# Mutating a minibinder against a NisI/SpaI family lipoprotein

The target was a NisI/SpaI family lantibiotic immunity lipoprotein from Bacillaceae, possibly a single domain of it.

Target sequence: MKIDRKLPKYELNKDNLQEIYYQGRTYMIQASKVDRHQLNKPIGKVAETITIDEHHQILSKKELRKIEVIPDQTDEKRTHLNFGWVYSIKDVNPDEEVAVTVNHQFLIAKRK

Starting binder: MKIYRYEVGGNELKVIYLVDDNGFPYLRFKLKPYKKLDKKTLKEIQKIVDKVFDAIDDAQEEYLLRRNLNQ

Here is the predicted structure of the unmutated complex.
Amino acid sequence: MKIDRKLPKYELNKDNLQEIYYQGRTYMIQASKVDRHQLNKPIGKVAETITIDEHHQILSKKELRKIEVIPDQTDEKRTHLNFGWVYSIKDVNPDEEVAVTVNHQFLIAKRK
Amino acid sequence: MKIYRYEVGGNELKVIYLVDDNGFPYLRFKLKPYKKLDKKTLKEIQKIVDKVFDAIDDAQEEYLLRRNLNQ
């Protein structure tokens, strides 16, 4: 808990959820995964949850609070993307490549 | 799935507590308007929704922190 508060914030691009920014560096999140043992200690955090509807639209907090004034119908499916900590990768320069937690996976993020 | 029901001005507000495949907790809010919804009733319903939504924000934050610490 105390370590999380000290972690620098990597900014998520709300218009392109594959992009994170830190100190003028842009990283593109890849589909490529790494295992936890390939990672050092965390060096940063994105710390955001993005909710996407079935139409691939990002739902704002206002939309998530929306009261549905209709009978119970089939609910539209929602996908939650939980962006967590950012890690340096063993033997890799973090200015060029990092790993980011998305849900339960560590995904490689490469400098653009 | 858990459903919490509130009666407000003769209408039923359902607060639906859900957990996704990752274990992430979230809510949905549904209203059955059995009676005409005046401004007072709508404000009261909105207060309940806002309070419950703020509470889930805390639970979501705790879930994410625990997951990060356990990795």

All complexes were modeled, so both structures and binding outcomes are predictions rather than measurements.

1. Leu65→Ile with Asn68→Glu ranked better and became the parent sequence. Both mutations lay in the binder's helix. Ile65 kept the leucine's contacts with target Met1 and Asp4. Asn68 had simply rested against target Trp85, whereas the longer glutamate hydrogen-bonded to that residue's backbone and to target Tyr87 and Thr101. These bonds plausibly explained the gain, although neither mutation was tested alone.

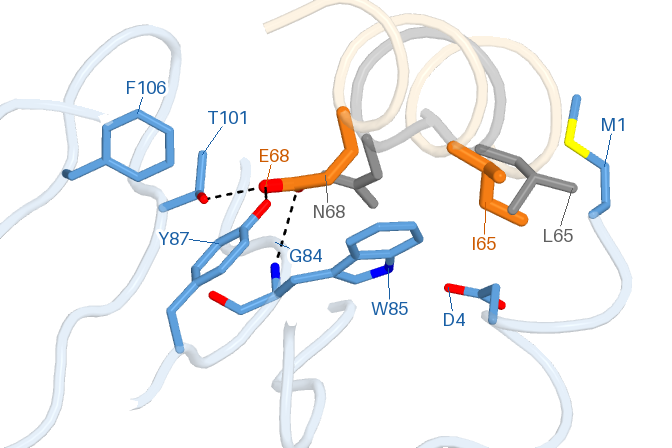
Asn68→Glu and Leu65→Ile near target Met1, Asp4, Trp85, Tyr87 and Thr101, with old side chains gray, new ones orange and target residues blue. Only one of the repeated predictions is pictured each time, with dashes for its possible hydrogen bonds; the text follows the consensus of the predictions, so the two can differ.

2. Ile56→Met was predicted to bind far better and was carried forward. Neither side chain at this helix position made steady contact with the target, so the contacts offered no explanation. Methionine may have improved the binder's internal packing.

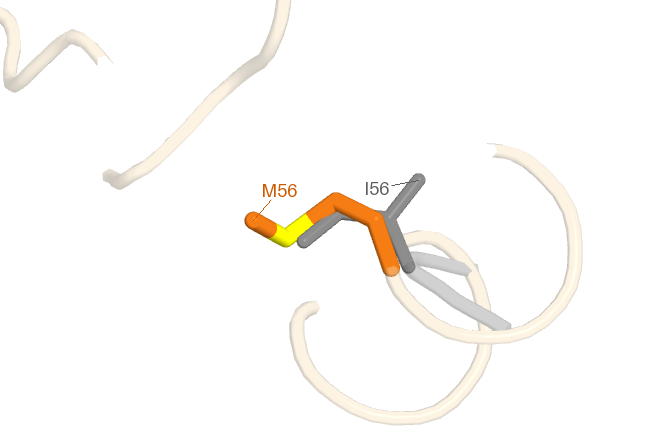
Ile56→Met, with no target residue close enough to be drawn.

3. Tyr26→His with Asp57→Ser was expected to hurt, and the parent sequence stayed. On the binder's third strand, His26 remained against target His80 and hydrogen-bonded to it, but binder Asp20 lost its own bond to that histidine. In the helix, the uncharged Ser57 gave up the salt bridge to target Lys61. Either loss could have mattered.

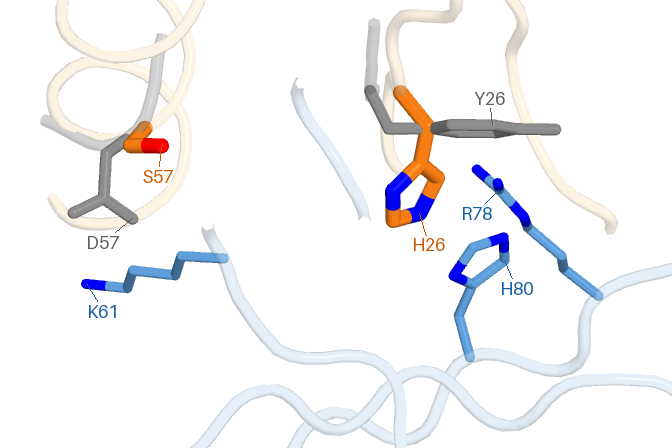
Tyr26→His and Asp57→Ser with target Lys61, Arg78 and His80.

4. Asn22→Gly with Tyr26→Phe ranked far worse and was dropped. Binder loop residue Asn22 had nestled against target Asn103 and His104, with a backbone hydrogen bond to the latter; glycine only grazed them. Phe26 kept target His80 and added Thr49, so a looser loop seemed the likelier cause.

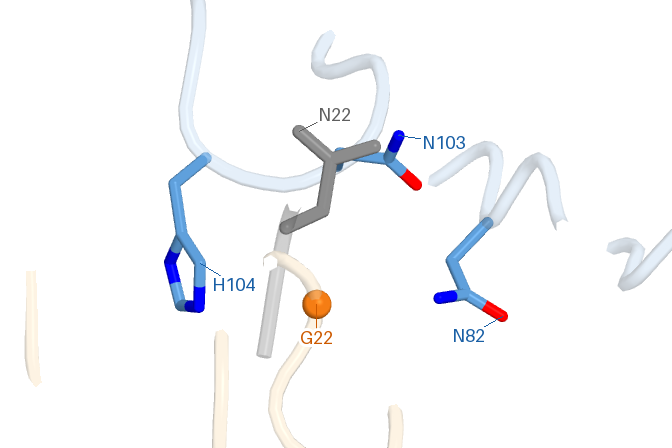
Asn22→Gly near target Asn82, Asn103 and His104, with the old binder laid onto the new pose.

5. Leu31→His with Gln71→Trp was predicted to be deleterious and was not kept. On the third strand, His31 retained target Ile67 and the backbone pairing with target Glu68, adding Val69 and a backbone bond to Ile70. The terminal Trp71 reached target Arg36 as well as Phe106. These additions did not explain the result, though a polar ring may have suited its aliphatic neighbors poorly.

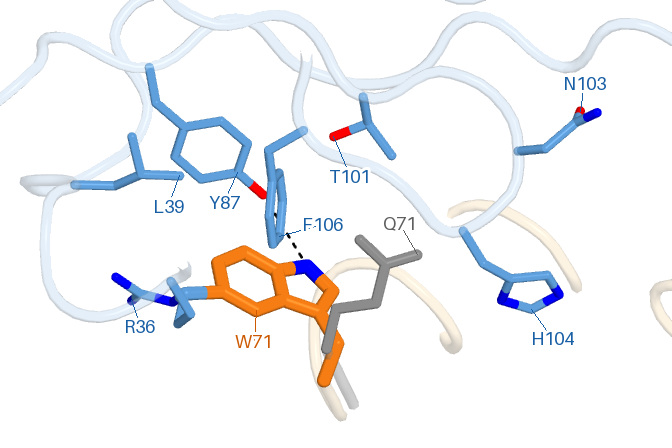
Gln71→Trp near target Arg36 and Phe106.

6. Gln46→Tyr ranked worse, leaving the parent sequence unchanged. In the helix, glutamine had only brushed target Arg65 and Ile67. Tyrosine settled against Ile67, but binder Leu31 lost that contact, and binder Arg28 lost its salt bridge to target Glu76. In this background the ring may merely have displaced a neighbor.

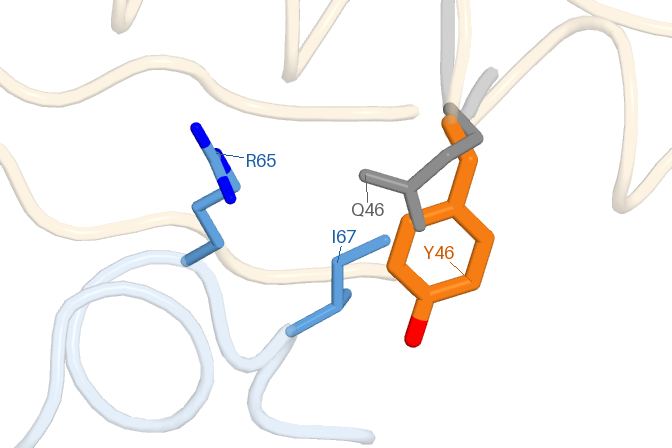
Gln46→Tyr beside target Arg65 and Ile67.

7. Phe53→Leu was expected to reduce affinity and was discarded. From the helix, the phenyl ring had spanned target Lys61, Leu64 and Arg65, while leucine reached only Arg65. Binder Asp57 also switched its salt bridge from Lys61 to Arg65. The larger, flat ring probably covered the nonpolar parts of this target helix more effectively.

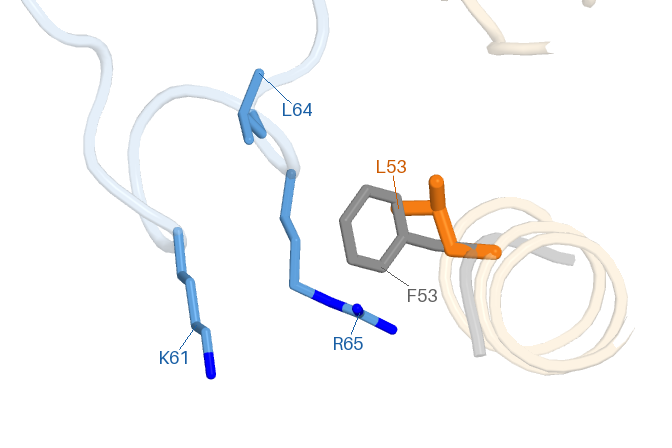
Phe53→Leu facing target Lys61, Leu64 and Arg65.

8. Asp20→His, Gln46→Glu, Phe53→Trp and Gln71→Met together were predicted to bind far worse and were dropped. On the second strand, His20 touched target His80 without the aspartate's hydrogen bond. Glu46 made no lasting contact, Trp53 lost target Lys61, and binder Asn22 lost its bond to target His104. Met71 added target Thr101 and His104 to Phe106. No single mutation could be blamed.

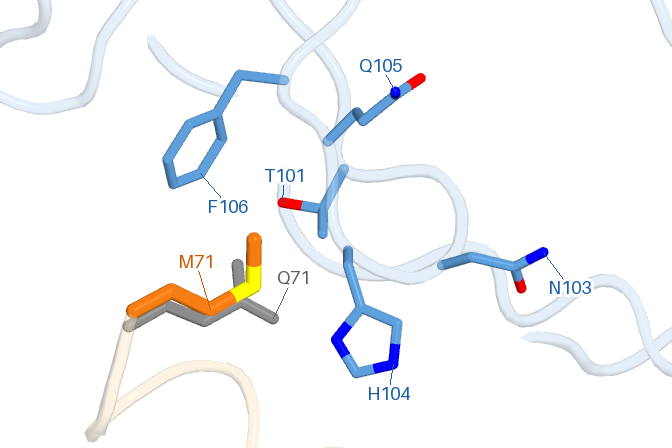
Gln71→Met near target Thr101, His104 and Phe106.

9. Ile16→Arg was predicted to be neutral and was not adopted. Isoleucine, on the second strand, had no steady target partner. Arginine formed a salt bridge with target Asp75, but the bridge between binder Arg28 and target Glu76 disappeared, perhaps canceling the benefit.

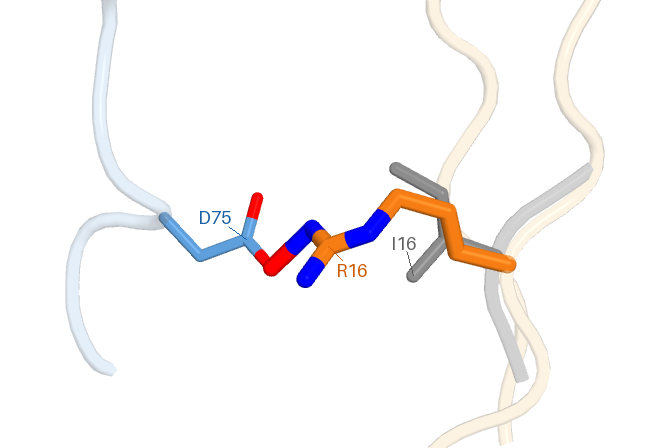
Ile16→Arg with target Asp75.

10. Asp54→Arg ranked worse and was set aside. This charge reversal in the helix removed a salt bridge to target Arg65, and the new arginine found no partner. Binder Asp50 lost its bridge to Arg65 too, suggesting that the neighboring aspartates held that side chain together.

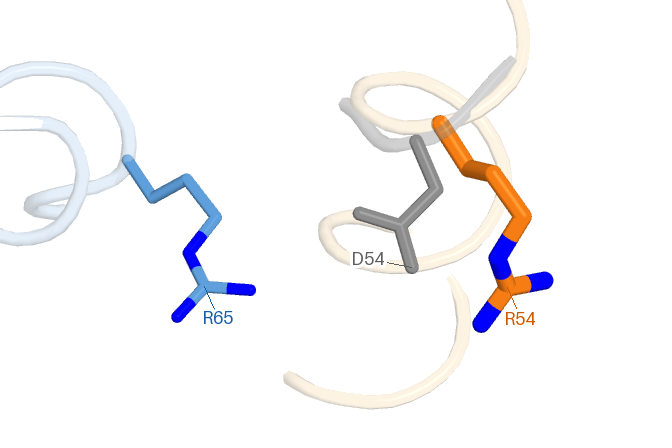
Asp54→Arg near target Arg65.

11. Arg28→Thr, Ile65→Thr, Glu68→Leu and Leu69→Asp ranked far worse as a set and were discarded. The variant could not be placed reliably on the target. In the parent sequence, Arg28 had bridged to target Glu68 and Glu76, while the mutated helix residues had engaged target Met1, Asp4, Trp85, Tyr87 and Thr101. Weakening both regions at once may have been too much.

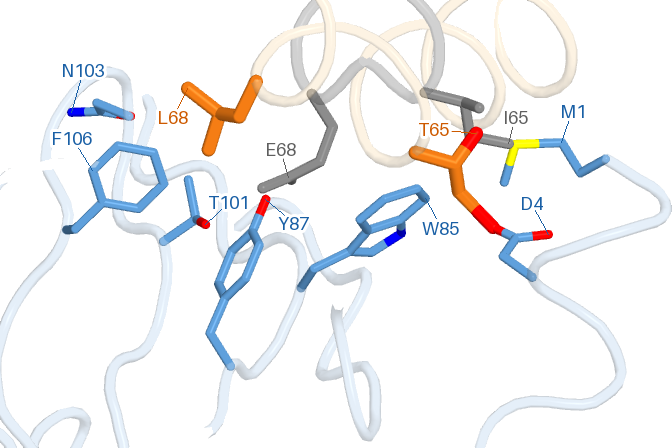
Glu68→Leu and Ile65→Thr with target Met1, Asp4, Trp85, Tyr87 and Thr101.

12. Asp21→Trp, Leu31→Pro, Phe53→Arg and Gln71→Tyr were expected to reduce affinity sharply and were not kept. The bound arrangement was again uncertain. Loop residue Asp21 had lacked a steady partner, and Gln71 had touched target Phe106. More plausible culprits were Pro31, which lacked an amide hydrogen for strand pairing, and Arg53, which put positive charge where phenylalanine had met target Lys61 and Arg65.

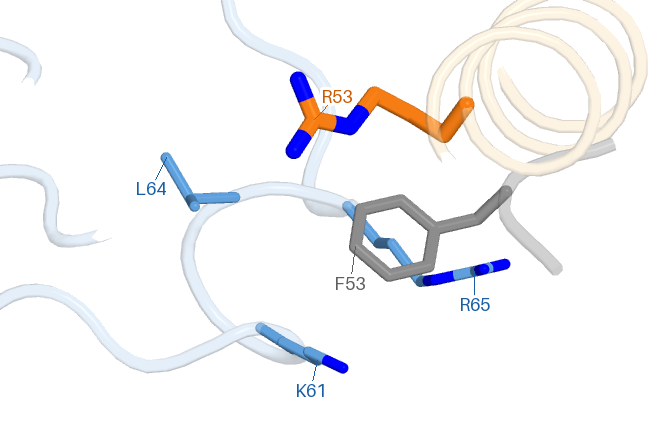
Phe53→Arg with target Lys61, Leu64 and Arg65.

13. Lys14→Arg with Ile45→Met was expected to help and became the parent sequence. On the second strand, Arg14 just reached target Ile70, where lysine had made no steady contact. In the helix, Met45 only skimmed target Ile67, as isoleucine had. The gain may have been indirect: binder Leu13 took over Leu31's contact with Ile67, and binder Gln46 hydrogen-bonded to the backbone of target Arg65.

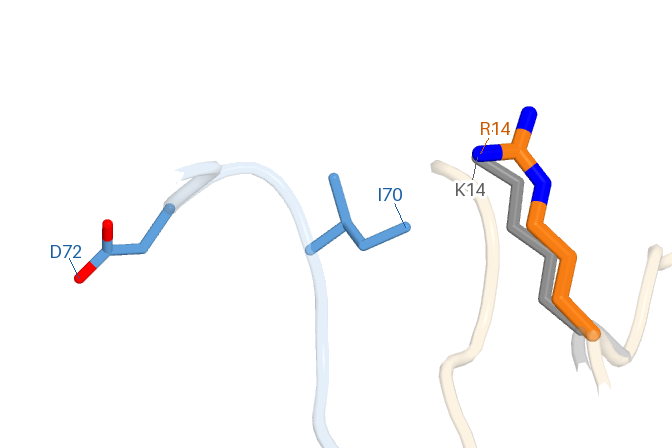
Lys14→Arg near target Ile70 and Asp72.

14. Asp57→Glu ranked about the same and was not adopted here. The longer acid preserved the salt bridge to target Lys61, although binder Phe53 lost touch with that lysine. Charge apparently mattered more than length.

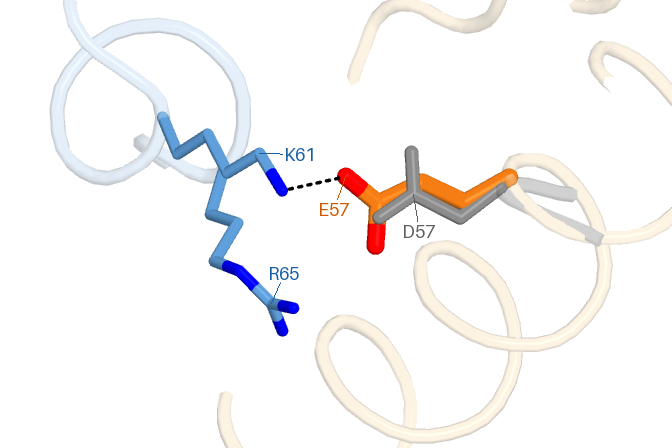
Asp57→Glu with target Lys61 and Arg65.

15. Leu13→Gly, Arg28→Met, Asp50→Trp and Arg66→Lys were predicted to be strongly deleterious and were dropped. No dependable binding mode emerged. The mutations removed the leucine against target Ile67 and the charges paired with target Glu68 and Arg65, while conservatively replacing an arginine beside target Met1. Their individual effects could not be separated.

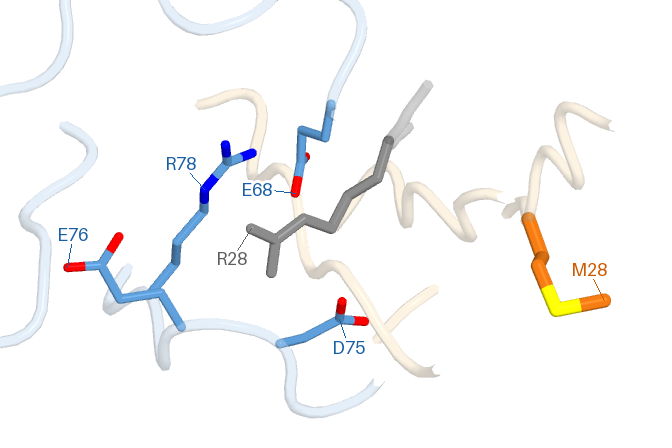
Arg28→Met near target Glu68, Asp75, Glu76 and Arg78, with the variant laid onto the earlier design's pose.

16. Asp57→Glu with Leu64→Ile left predicted binding essentially unchanged, so the parent sequence stood. Glu57 again paired with target Lys61, and Ile64, further along the helix, lay against target Asn82 as leucine had. Either aliphatic shape seemed acceptable there.

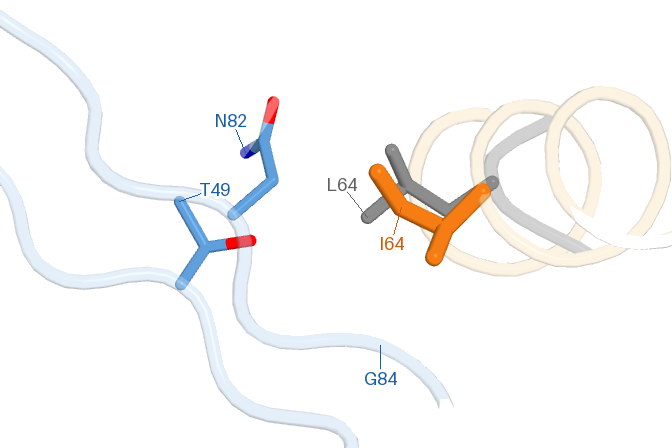
Leu64→Ile beside target Thr49, Asn82 and Gly84.

17. Arg28→Glu with Glu61→Asp was predicted to bind worse and was not retained. Both relieved like-charge pairings: Glu28 now bridged to target Arg78, and the helix residue Asp61 withdrew from target Asp4. However, the arginine's bridge to target Glu68 and bond to the Glu76 backbone vanished, as did binder Lys30's bridge to target Asp75. This largely acidic loop probably favored a positive partner.

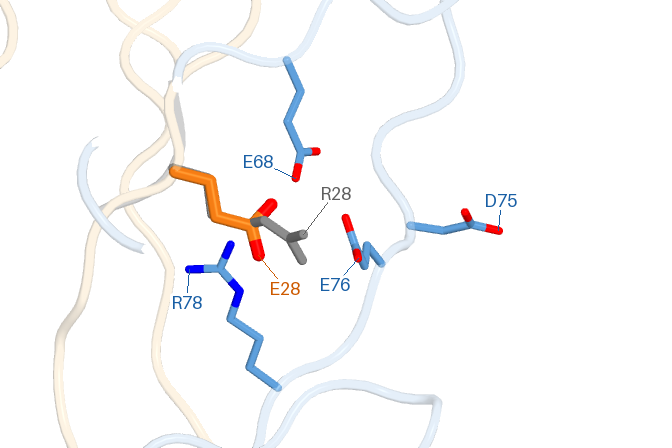
Arg28→Glu among target Glu68, Asp75, Glu76 and Arg78.

18. Pro33→Ile, Gln46→Tyr, Asp57→Glu and Ile65→Tyr together were expected to enhance affinity and gave the next parent sequence. Loop residue Ile33 met target Val69, where proline had only grazed Ile70. Tyr46 lay against target Ile67 and bonded to its backbone, this time with binder Leu31 touching Ile67 too. Glu57 kept its bridge. Tyr65 left target Met1 to span Lys2, Ile3, Asp4 and Trp85, hydrogen-bonding to the Ile3 backbone, and binder Glu62 gained a bridge to Lys2. Tyr65 was a plausible contributor but was never isolated.

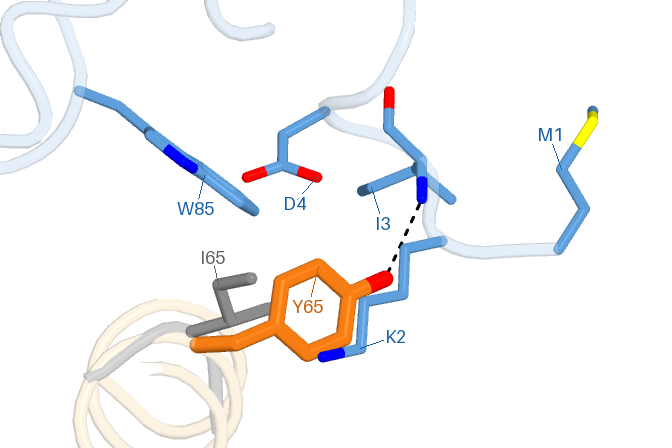
Ile65→Tyr with target Met1, Lys2, Ile3, Asp4 and Trp85.

19. Phe24→His with Leu64→Lys ranked far worse and was discarded. On the third strand, His24 kept target His80 and Asn82, hydrogen-bonding to the latter, but lost Thr49. Lys64 exchanged its contact with Asn82 for a bond to the target Phe83 backbone, and binder Asn22 let go of target His104. The new polar bonds apparently could not replace nonpolar coverage of this sheet.

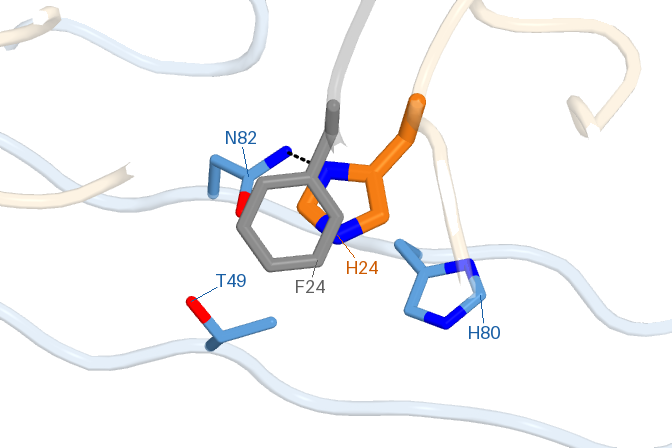
Phe24→His facing target Thr49, His80 and Asn82.

Variant 18 was the best overall, ranking far better than the starting binder, with a confidently modeled interface. It carried Lys14→Arg, Pro33→Ile, Ile45→Met, Gln46→Tyr, Ile56→Met, Asp57→Glu, Leu65→Tyr and Asn68→Glu.

Final binder: MKIYRYEVGGNELRVIYLVDDNGFPYLRFKLKIYKKLDKKTLKEMYKIVDKVFDAMEDAQEEYLYRRELNQ

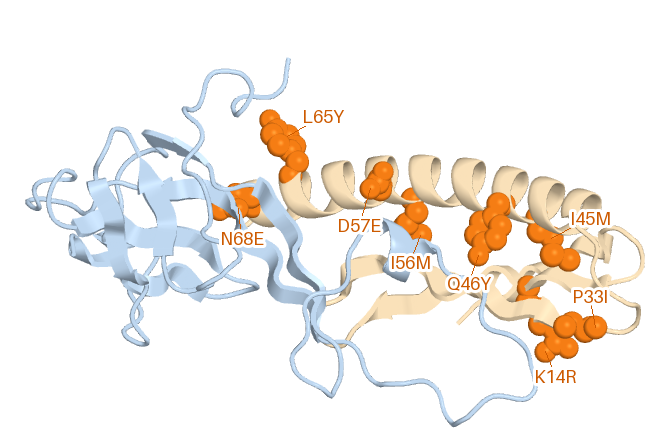
The final complex, with the target pale blue, the binder pale orange and side chains that differ from the start as orange spheres.

The predictions favored a binder strand pairing through residues 29 and 31 with target Glu68 and Ile70, with nonpolar side chains around target Ile67 and Val69 and with binder Arg28 and Lys30 facing the acidic loop. Along the binder's helix, they favored Phe53 against target Leu64 and Arg65, acids at 50 and 54 for Arg65, and either acid at 57 for target Lys61. Methionine at 56 was strongly preferred despite making no steady contact.

At the target's sheet, the better-ranked variants kept binder Asp20 and aromatics at 24 and 26 around His80, Asn22 beside His104, and an aliphatic residue at 64 against Asn82. Binder Glu68 supplied hydrogen bonds to target Trp85, Tyr87 and Thr101, and Tyr65 covered the target's N-terminus. Much of this evidence came from combined mutations, and Tyr46 succeeded only in combination.

The predictions argued against reversing charge at binder positions 28 or 54 and against shrinking Phe53. Less directly, they disfavored proline in the pairing strand, glycine at 22, and polar replacements at 24 and 64, even when these brought new hydrogen bonds.